Researcher: The site on this HIT domain-containing protein mixes aromatic and aliphatic side chains with acids and bases. How does an antibody Fv cover the greasy parts without leaving charges unpaired?

The target is: MENCIFCKIVKGELPSHKVYEDGNFLAFLSINPESPGHTVVIPKAHYRWVWNVPNAGEYFEIAKKIALALEKAFETDFILSKIIGEEVPHAHIWVYPGESPSQSFGESSKKDFVGNAEKIKRSIESRK

The starting Fv is: VH: EVQLVQSGAEVKKPGASVKVSCKASGYDSTGFTTHWVRQAPGQGLEWIGGIVSYDGYTKYRQKFQGRVTMTADTSTSTVYMELSSLRSEDTAVYYCARLFIGWLIPGPPHLFDVWGQGTLVTVSS VL: DVQVTQSPSSLSASVGDRVTITCRSSQSVSKNSPDSSLSWYLHKPGKAPQLLIYEISDRASGVPDRFSGSGSGTDFTLTISSLQPEDFATYYCMQKVSMRGTFGQGTKVEIK

Predicted starting complex, target first:
Amino acid sequence: MENCIFCKIVKGELPSHKVYEDGNFLAFLSINPESPGHTVVIPKAHYRWVWNVPNAGEYFEIAKKIALALEKAFETDFILSKIIGEEVPHAHIWVYPGESPSQSFGESSKKDFVGNAEKIKRSIESRK
Amino acid sequence: EVQLVQSGAEVKKPGASVKVSCKASGYDSTGFTTHWVRQAPGQGLEWIGGIVSYDGYTKYRQKFQGRVTMTADTSTSTVYMELSSLRSEDTAVYYCARLFIGWLIPGPPHLFDVWGQGTLVTVSS
Amino acid sequence: DVQVTQSPSSLSASVGDRVTITCRSSQSVSKNSPDSSLSWYLHKPGKAPQLLIYEISDRASGVPDRFSGSGSGTDFTLTISSLQPEDFATYYCMQKVSMRGTFGQGTKVEIK
């Protein structure tokens, strides 16, 4: 869709810090992250909701791959996910490290997009 | 220049409807939603609802559900708010505002950064 | 439904005074959350509302540094360190959760 931000990212018309891509799905860092490595997983084709994605099983396997990569990259087993879609009408799944009283992240580490993307990509590649 | 220009003041009788327009210029609507906020005399700001203009998805405050309809005409970059079954307590200045979805685009997120000039709607018998 | 309560509803102050306005929400907000936020607006009669503070504590462009926001969880504060003549207005906090917005009832700051 011409006015969809995520479609523009898929087409390369907007920049992103990509961490995973295949024929049907793309994962990239949120520019306003909850935590370091906050990743957005989207179908390349435009669907309004996560629940409209026809290959939903494959989609959730990609989200799981990202979650496991985040565990390694940020040395945590506490990974959160959200599915929200009102404001950007293109299916997306958020996957990000959780914070707790015993573990928090600084603002500068959240926005180290180049470093965080490299950590995640290495973690994905090491699982092959 | 980024602007939101609203239609002019309206005088209506109880039970009528009003349709206020909000025309956007000077920006790409990608990454924004349009919201409506009102202020009745002697009252505070009250959020009415919002619309994703390019697919028409809407969310309304429960108090207005069933009486408000928001629509968009992307060819003219105009959003409309229609409020029906008007009552005297609906007398207010109605503002449109854009909301920046900044969690994806660089900039301040989740804020009403551009407002229309306001439209006075008076409901009187 | 998110509920947002401001305190006080009005106050009288002189130029140069420190003014503190509080905001309490029924739903927690964390800074830089993608799905929720807390912001502060100034509103004068006959003008559109003006953004002052977004994401709890970040000052909007062109807003003087005498305005500051703070807080966490459900409790938030707007502070004006030294009140100026142009600061007499009504102030609103607003919480947004996804597409839904909720304004506090407002705090009118009046000249003493």

Modeller: By matching its chemistry locally. All structures and binding changes here are computed rather than measured, reflecting how a prediction model rates each variant's interface. H: and L: mark the binder's heavy and light chains, target residues have no prefix, and numbering is sequential along each chain.

Researcher: With the start as our working design, does H:Tyr57Gly improve recognition?

Modeller: No, predicted recognition worsens. This CDR-H2 tyrosine lies against Trp49 and Glu86 and hydrogen-bonds to the latter. Glycine has no side chain for either job, and the variant cannot be placed reliably.

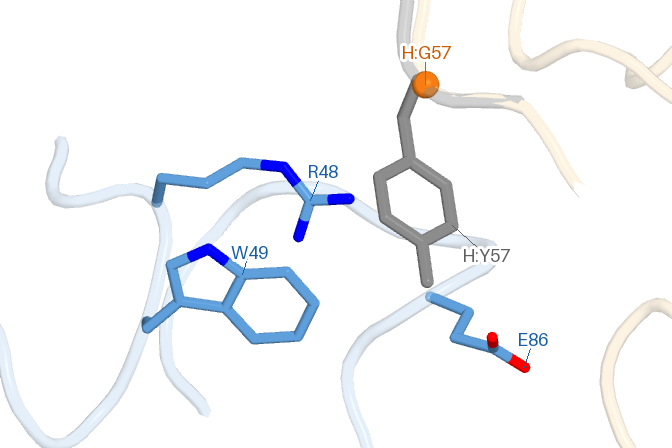
H:Tyr57Gly is overlaid on the earlier pose near Arg48, Trp49 and Glu86, with the old side chain gray, the new residue orange and the target blue. The close-ups each come from a single predicted structure, whose polar contacts are dashed; only those that persist from model to model count as bonds in the text.

Researcher: Which way does binding move with H:Asp55Pro + H:Pro106Leu?

Modeller: Downward, in the prediction. H:Asp55 forms a salt bridge with Arg48, which proline cannot do, while H:Pro106 in CDR-H3 rests on Ile31. The new arrangement is uncertain, and either swap could be responsible.

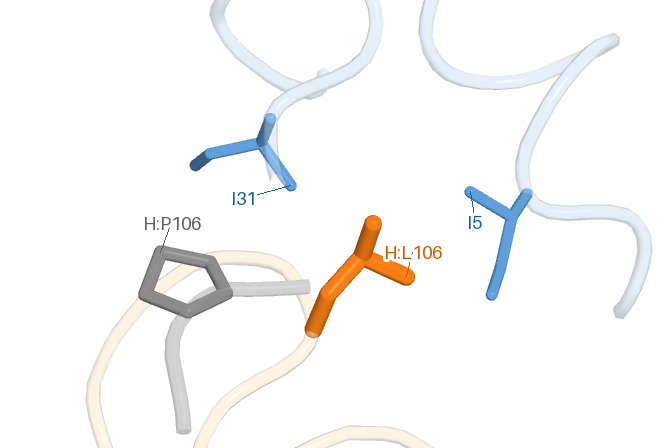
H:Pro106Leu is overlaid on the earlier pose beside Ile5 and Ile31.

Researcher: Is H:Tyr57Asn an improvement?

Modeller: No, a predicted regression, with no dependable geometry. Asparagine can hydrogen-bond but is shorter and not aromatic. Together with glycine, it suggests that the ring's reach and surface matter here.

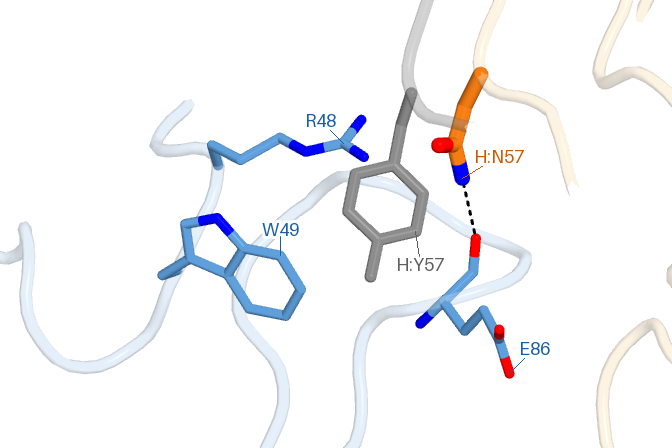
H:Tyr57Asn appears with Arg48, Trp49 and Glu86.

Researcher: Does H:Trp103Phe + L:Ser98Arg strengthen the hold?

Modeller: No, modelled binding weakens. The CDR-H3 tryptophan sits among Phe6, His92 and Trp94, and the CDR-L3 serine hydrogen-bonds to Glu86. A smaller ring may underfill that pocket, or arginine may fit poorly, but the variant's placement is unresolved.

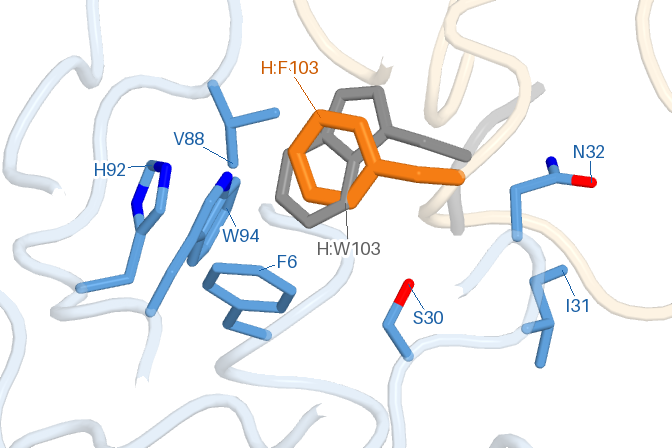
H:Trp103Phe is shown among target residues including Phe6, His92 and Trp94.

Researcher: Is recognition better with H:Ile101Arg + L:Ser98Tyr?

Modeller: No, predicted recognition is about the same. In CDR-H3, isoleucine touches Glu87 and Val88, whereas arginine finds no lasting partner. Tyrosine trades serine's Glu86 bond for contact with Ile84. Glu86 also gains a hydrogen bond from the L:Met99 backbone and loses its salt bridge with L:Arg100.

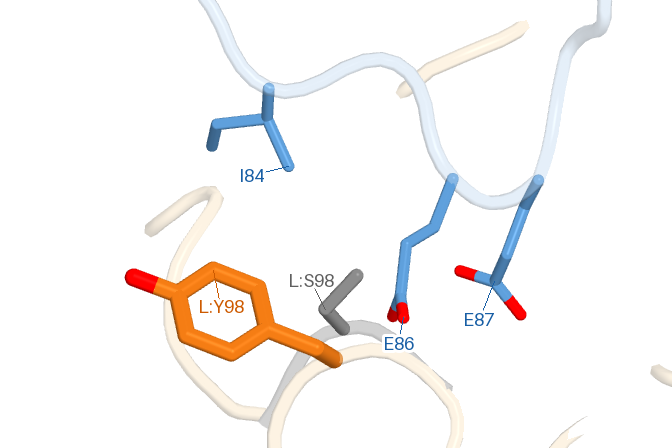
L:Ser98Tyr appears with Ile84, Glu86 and Glu87.

Researcher: Where does H:Phe32Leu take binding?

Modeller: Nowhere; the prediction stays roughly flat. Neither side chain at this CDR-H1 position consistently reaches the target. The L:Arg100 bridge to Glu86 disappears again, suggesting it is dispensable.

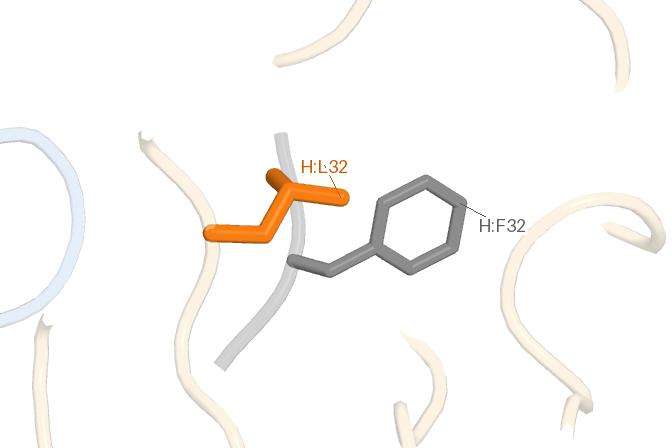
H:Phe32Leu is shown with no target residue near enough to draw.

Researcher: Is L:Ser98Tyr alone an improvement?

Modeller: No, computed binding is neither better nor worse. The same exchanges around Ile84 and Glu86 recur, so gains and losses plausibly cancel. This also implies that H:Ile101Arg has little effect.

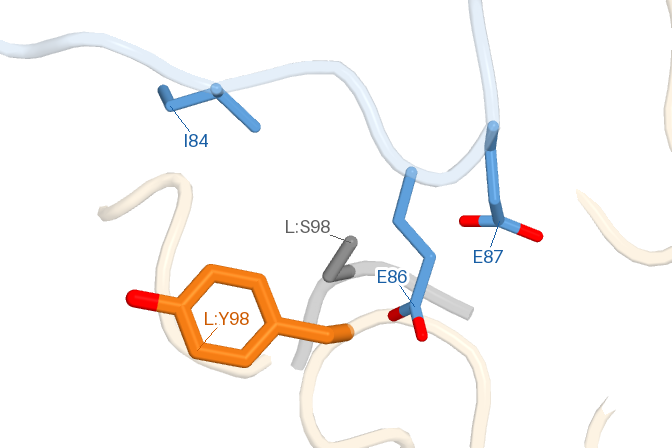
The single swap L:Ser98Tyr is drawn beside Ile84, Glu86 and Glu87.

Researcher: Does H:Lys59Leu + L:Met99Glu tighten the grip?

Modeller: No, binding is predicted to weaken. The lysine pairs with Glu86, and the methionine lies across Glu86 and Glu87. Removing a positive charge and adding a negative one probably suits these acids poorly, though the geometry is unclear and the effects cannot be separated.

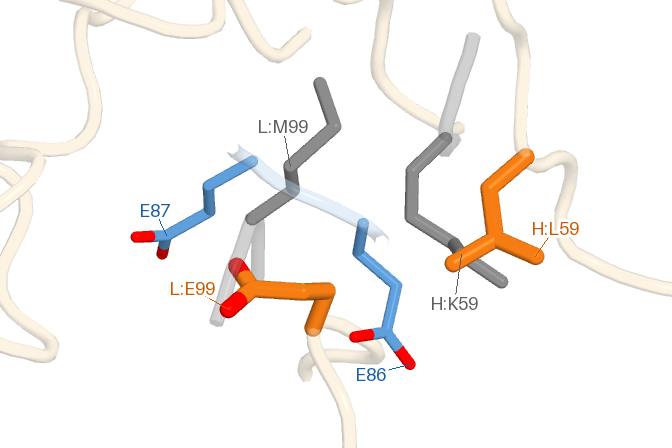
H:Lys59Leu + L:Met99Glu appears with Glu86 and Glu87.

Researcher: Does L:Lys96Arg improve recognition?

Modeller: No, modelled recognition worsens. This CDR-L3 lysine forms a salt bridge with Glu87. Arginine keeps the charge yet yields no trustworthy placement, so its broader tip may not fit.

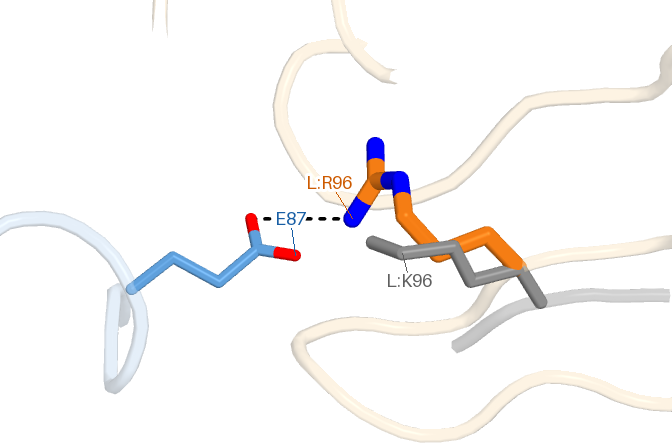
L:Lys96Arg is shown beside Glu87.

Researcher: Which way does binding go with L:Lys96Gln?

Modeller: Downward, by prediction, again without a settled structure. Neutral glutamine cannot replace the salt bridge. Both lysine's charge and its shape seem to count.

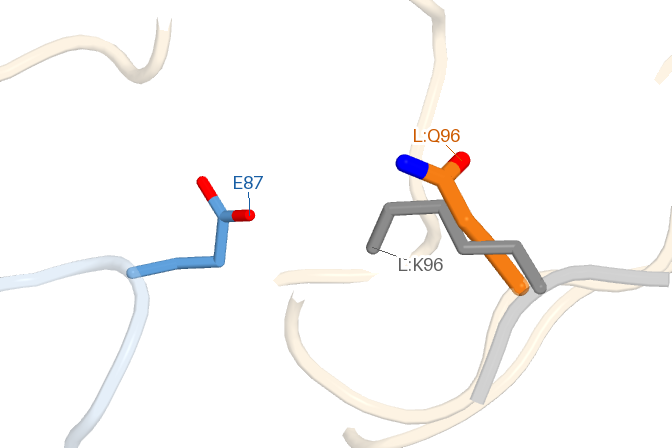
L:Lys96Gln is shown beside Glu87.

Researcher: Does H:Thr33Val + H:Gly102Pro represent an improvement?

Modeller: Yes, a predicted improvement, and both swaps enter the working design. In CDR-H1, threonine only grazes Glu87, while valine, with a methyl replacing the hydroxyl, settles against it. Proline, like glycine, just brushes Asn32, but may stiffen CDR-H3. Either or both could supply the gain.

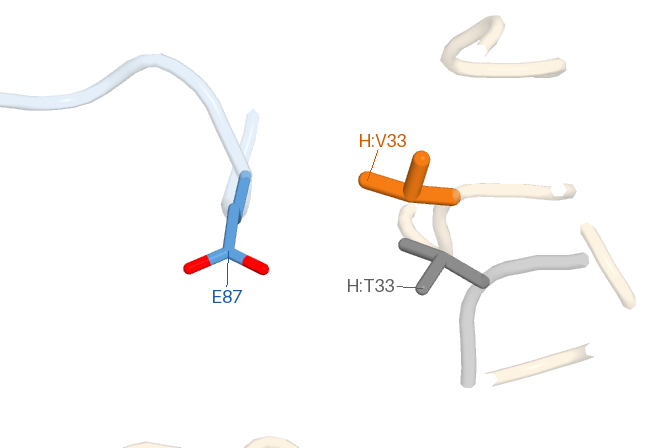
H:Thr33Val appears next to Glu87.

Researcher: Does L:Pro34Ile strengthen the hold?

Modeller: No, expected binding stays roughly where it is. The CDR-L1 proline meets Glu34 and Trp94. Isoleucine keeps those, reaches His38, Lys82 and Tyr96, and hydrogen-bonds to Glu34 through its backbone. The contacts do not explain why this brings no gain, and proline stays.

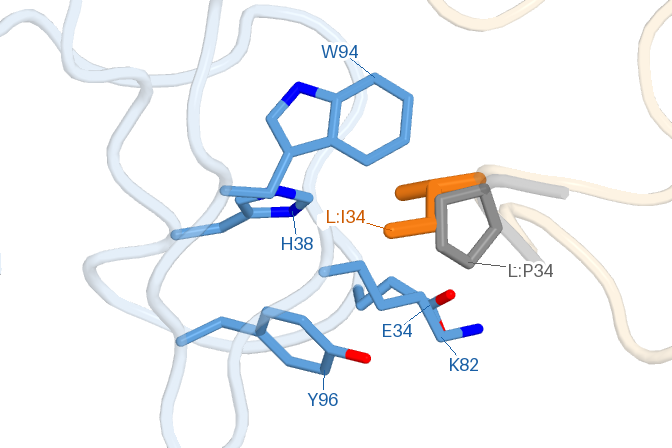
L:Pro34Ile is drawn with Glu34, His38, Lys82, Trp94 and Tyr96.

Researcher: Does H:Val33Lys + H:Asp55Tyr confer better recognition?

Modeller: No, predicted recognition is far worse, and the binder's position becomes uncertain. A long, charged chain replaces the compact valine against Glu87, and tyrosine cannot form the salt bridge with Arg48. Crowding, the lost pairing or both may be responsible.

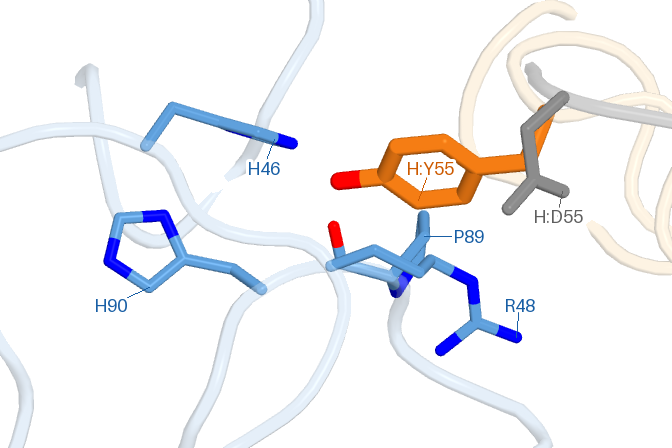
H:Asp55Tyr is overlaid on the earlier pose near His46, Arg48, Pro89 and His90.

Researcher: In which direction does L:Ser98Lys move binding?

Modeller: Sharply downward in the prediction. Serine hydrogen-bonds to Glu86, while lysine's contacts cannot be assigned. Tyrosine is tolerated in the starting design, so bulk alone is an unlikely cause. Another positive charge may be unwelcome where H:Lys59 and L:Lys96 already serve the acids, which would also fit the arginine-containing variant.

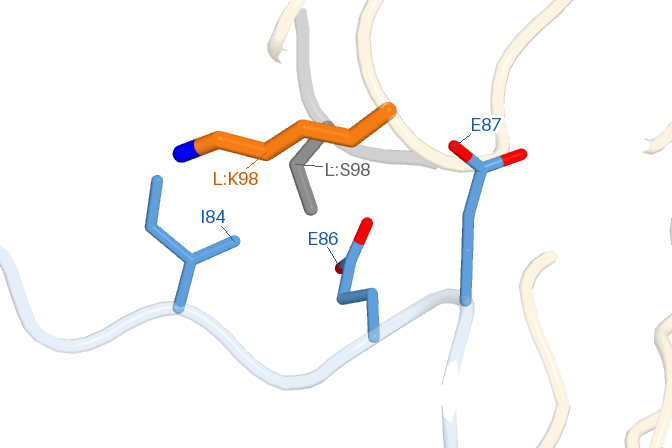
L:Ser98Lys appears with Ile84, Glu86 and Glu87.

Researcher: Is H:Gly31Ser + H:Phe32Leu an improvement?

Modeller: Yes, computed binding improves, and both are carried forward. Glycine only skims Glu87 and Pro89, whereas serine lies against Asn3 and hydrogen-bonds to its backbone. Leucine keeps the Ile5 contact that phenylalanine makes in the working design. Elsewhere, the H:Trp103 backbone bonds to Ser30, H:Leu104 meets Phe6, and L:Asn32 meets Leu80. Serine is a plausible contributor, but leucine's neutral result comes from a different background, so credit stays with the pair.

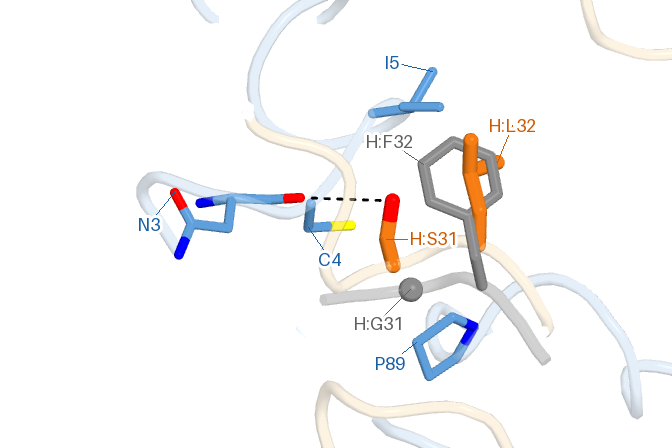
H:Gly31Ser + H:Phe32Leu is shown with Asn3, Cys4, Ile5 and Pro89.

Researcher: Does H:Tyr54Phe + L:Pro34Tyr make the hold firmer?

Modeller: No, predicted binding weakens. In CDR-H2, phenylalanine still touches Met1, His46 and Pro89 but lacks the hydroxyl that bonds to His46. L:Pro34 now contacts Glu34, His38, Trp94 and Tyr96, and tyrosine retains only Trp94. L:Asn32 also loses Leu80 and its hydrogen bonds with Tyr96 and Glu99. Losses on either chain could explain the drop.

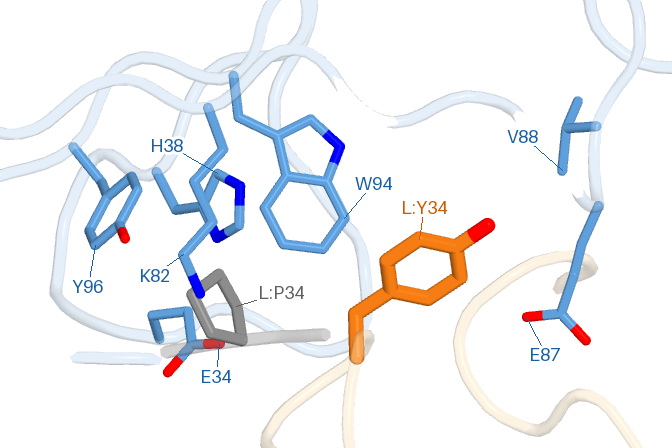
L:Pro34Tyr is drawn among target residues including Glu34, His38, Trp94 and Tyr96.

Researcher: Does H:Tyr54Glu improve recognition?

Modeller: Yes, modelled recognition improves, and the swap is kept. Glutamate gives up the ring's packing against His46 but still hydrogen-bonds to it and touches Met1 and Pro89, while L:Asn32 gains contact with Gly98. A polar partner for the histidine apparently matters more than an aromatic ring.

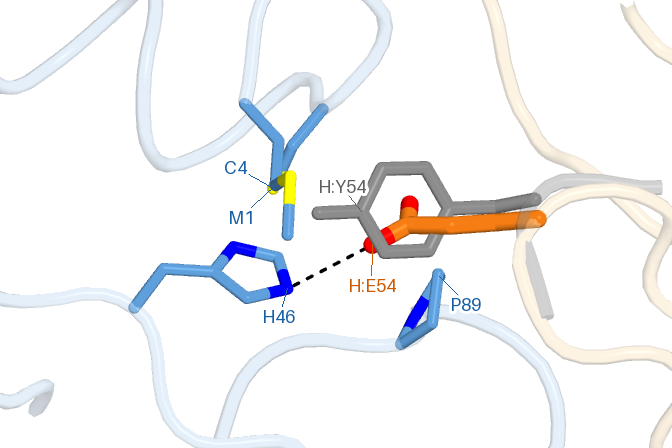
H:Tyr54Glu appears with Met1, Cys4, His46 and Pro89.

Researcher: Which design is best overall?

Modeller: The one carrying H:Gly31Ser + H:Phe32Leu + H:Thr33Val + H:Tyr54Glu + H:Gly102Pro. It is predicted to bind far better than the start, with moderate confidence in its interface.

Its sequence is: VH: EVQLVQSGAEVKKPGASVKVSCKASGYDSTSLVTHWVRQAPGQGLEWIGGIVSEDGYTKYRQKFQGRVTMTADTSTSTVYMELSSLRSEDTAVYYCARLFIPWLIPGPPHLFDVWGQGTLVTVSS VL: DVQVTQSPSSLSASVGDRVTITCRSSQSVSKNSPDSSLSWYLHKPGKAPQLLIYEISDRASGVPDRFSGSGSGTDFTLTISSLQPEDFATYYCMQKVSMRGTFGQGTKVEIK

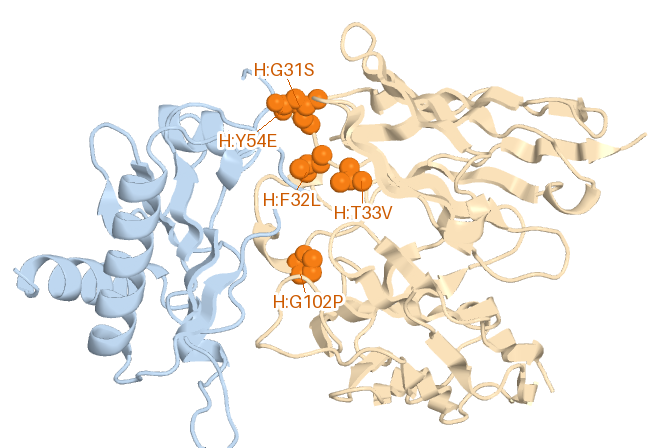
The whole final complex shows the target in pale blue, the binder in pale orange and the changed side chains as orange spheres.

Researcher: What does this target want from a binder?

Modeller: The predictions favor precisely placed charges: H:Lys59 at Glu86, L:Lys96 at Glu87 and H:Asp55 at Arg48. They favor large aromatics, with H:Tyr57 against Trp49 and H:Trp103 among Phe6, His92 and Trp94. Around these, they prefer glutamate at H:54 to bond with His46, the pair H:Ser31 and H:Leu32 near the target's N-terminus, and compact H:Val33 together with H:Pro102. Several of these preferences rest on paired swaps, so those at H:54, H:57 and L:96 are the clearest.

They argue against shrinking the aromatics, breaking those salt bridges or putting a positive charge at L:98. Neither extra contacts nor an opposite charge nearby is enough to ensure better predicted binding.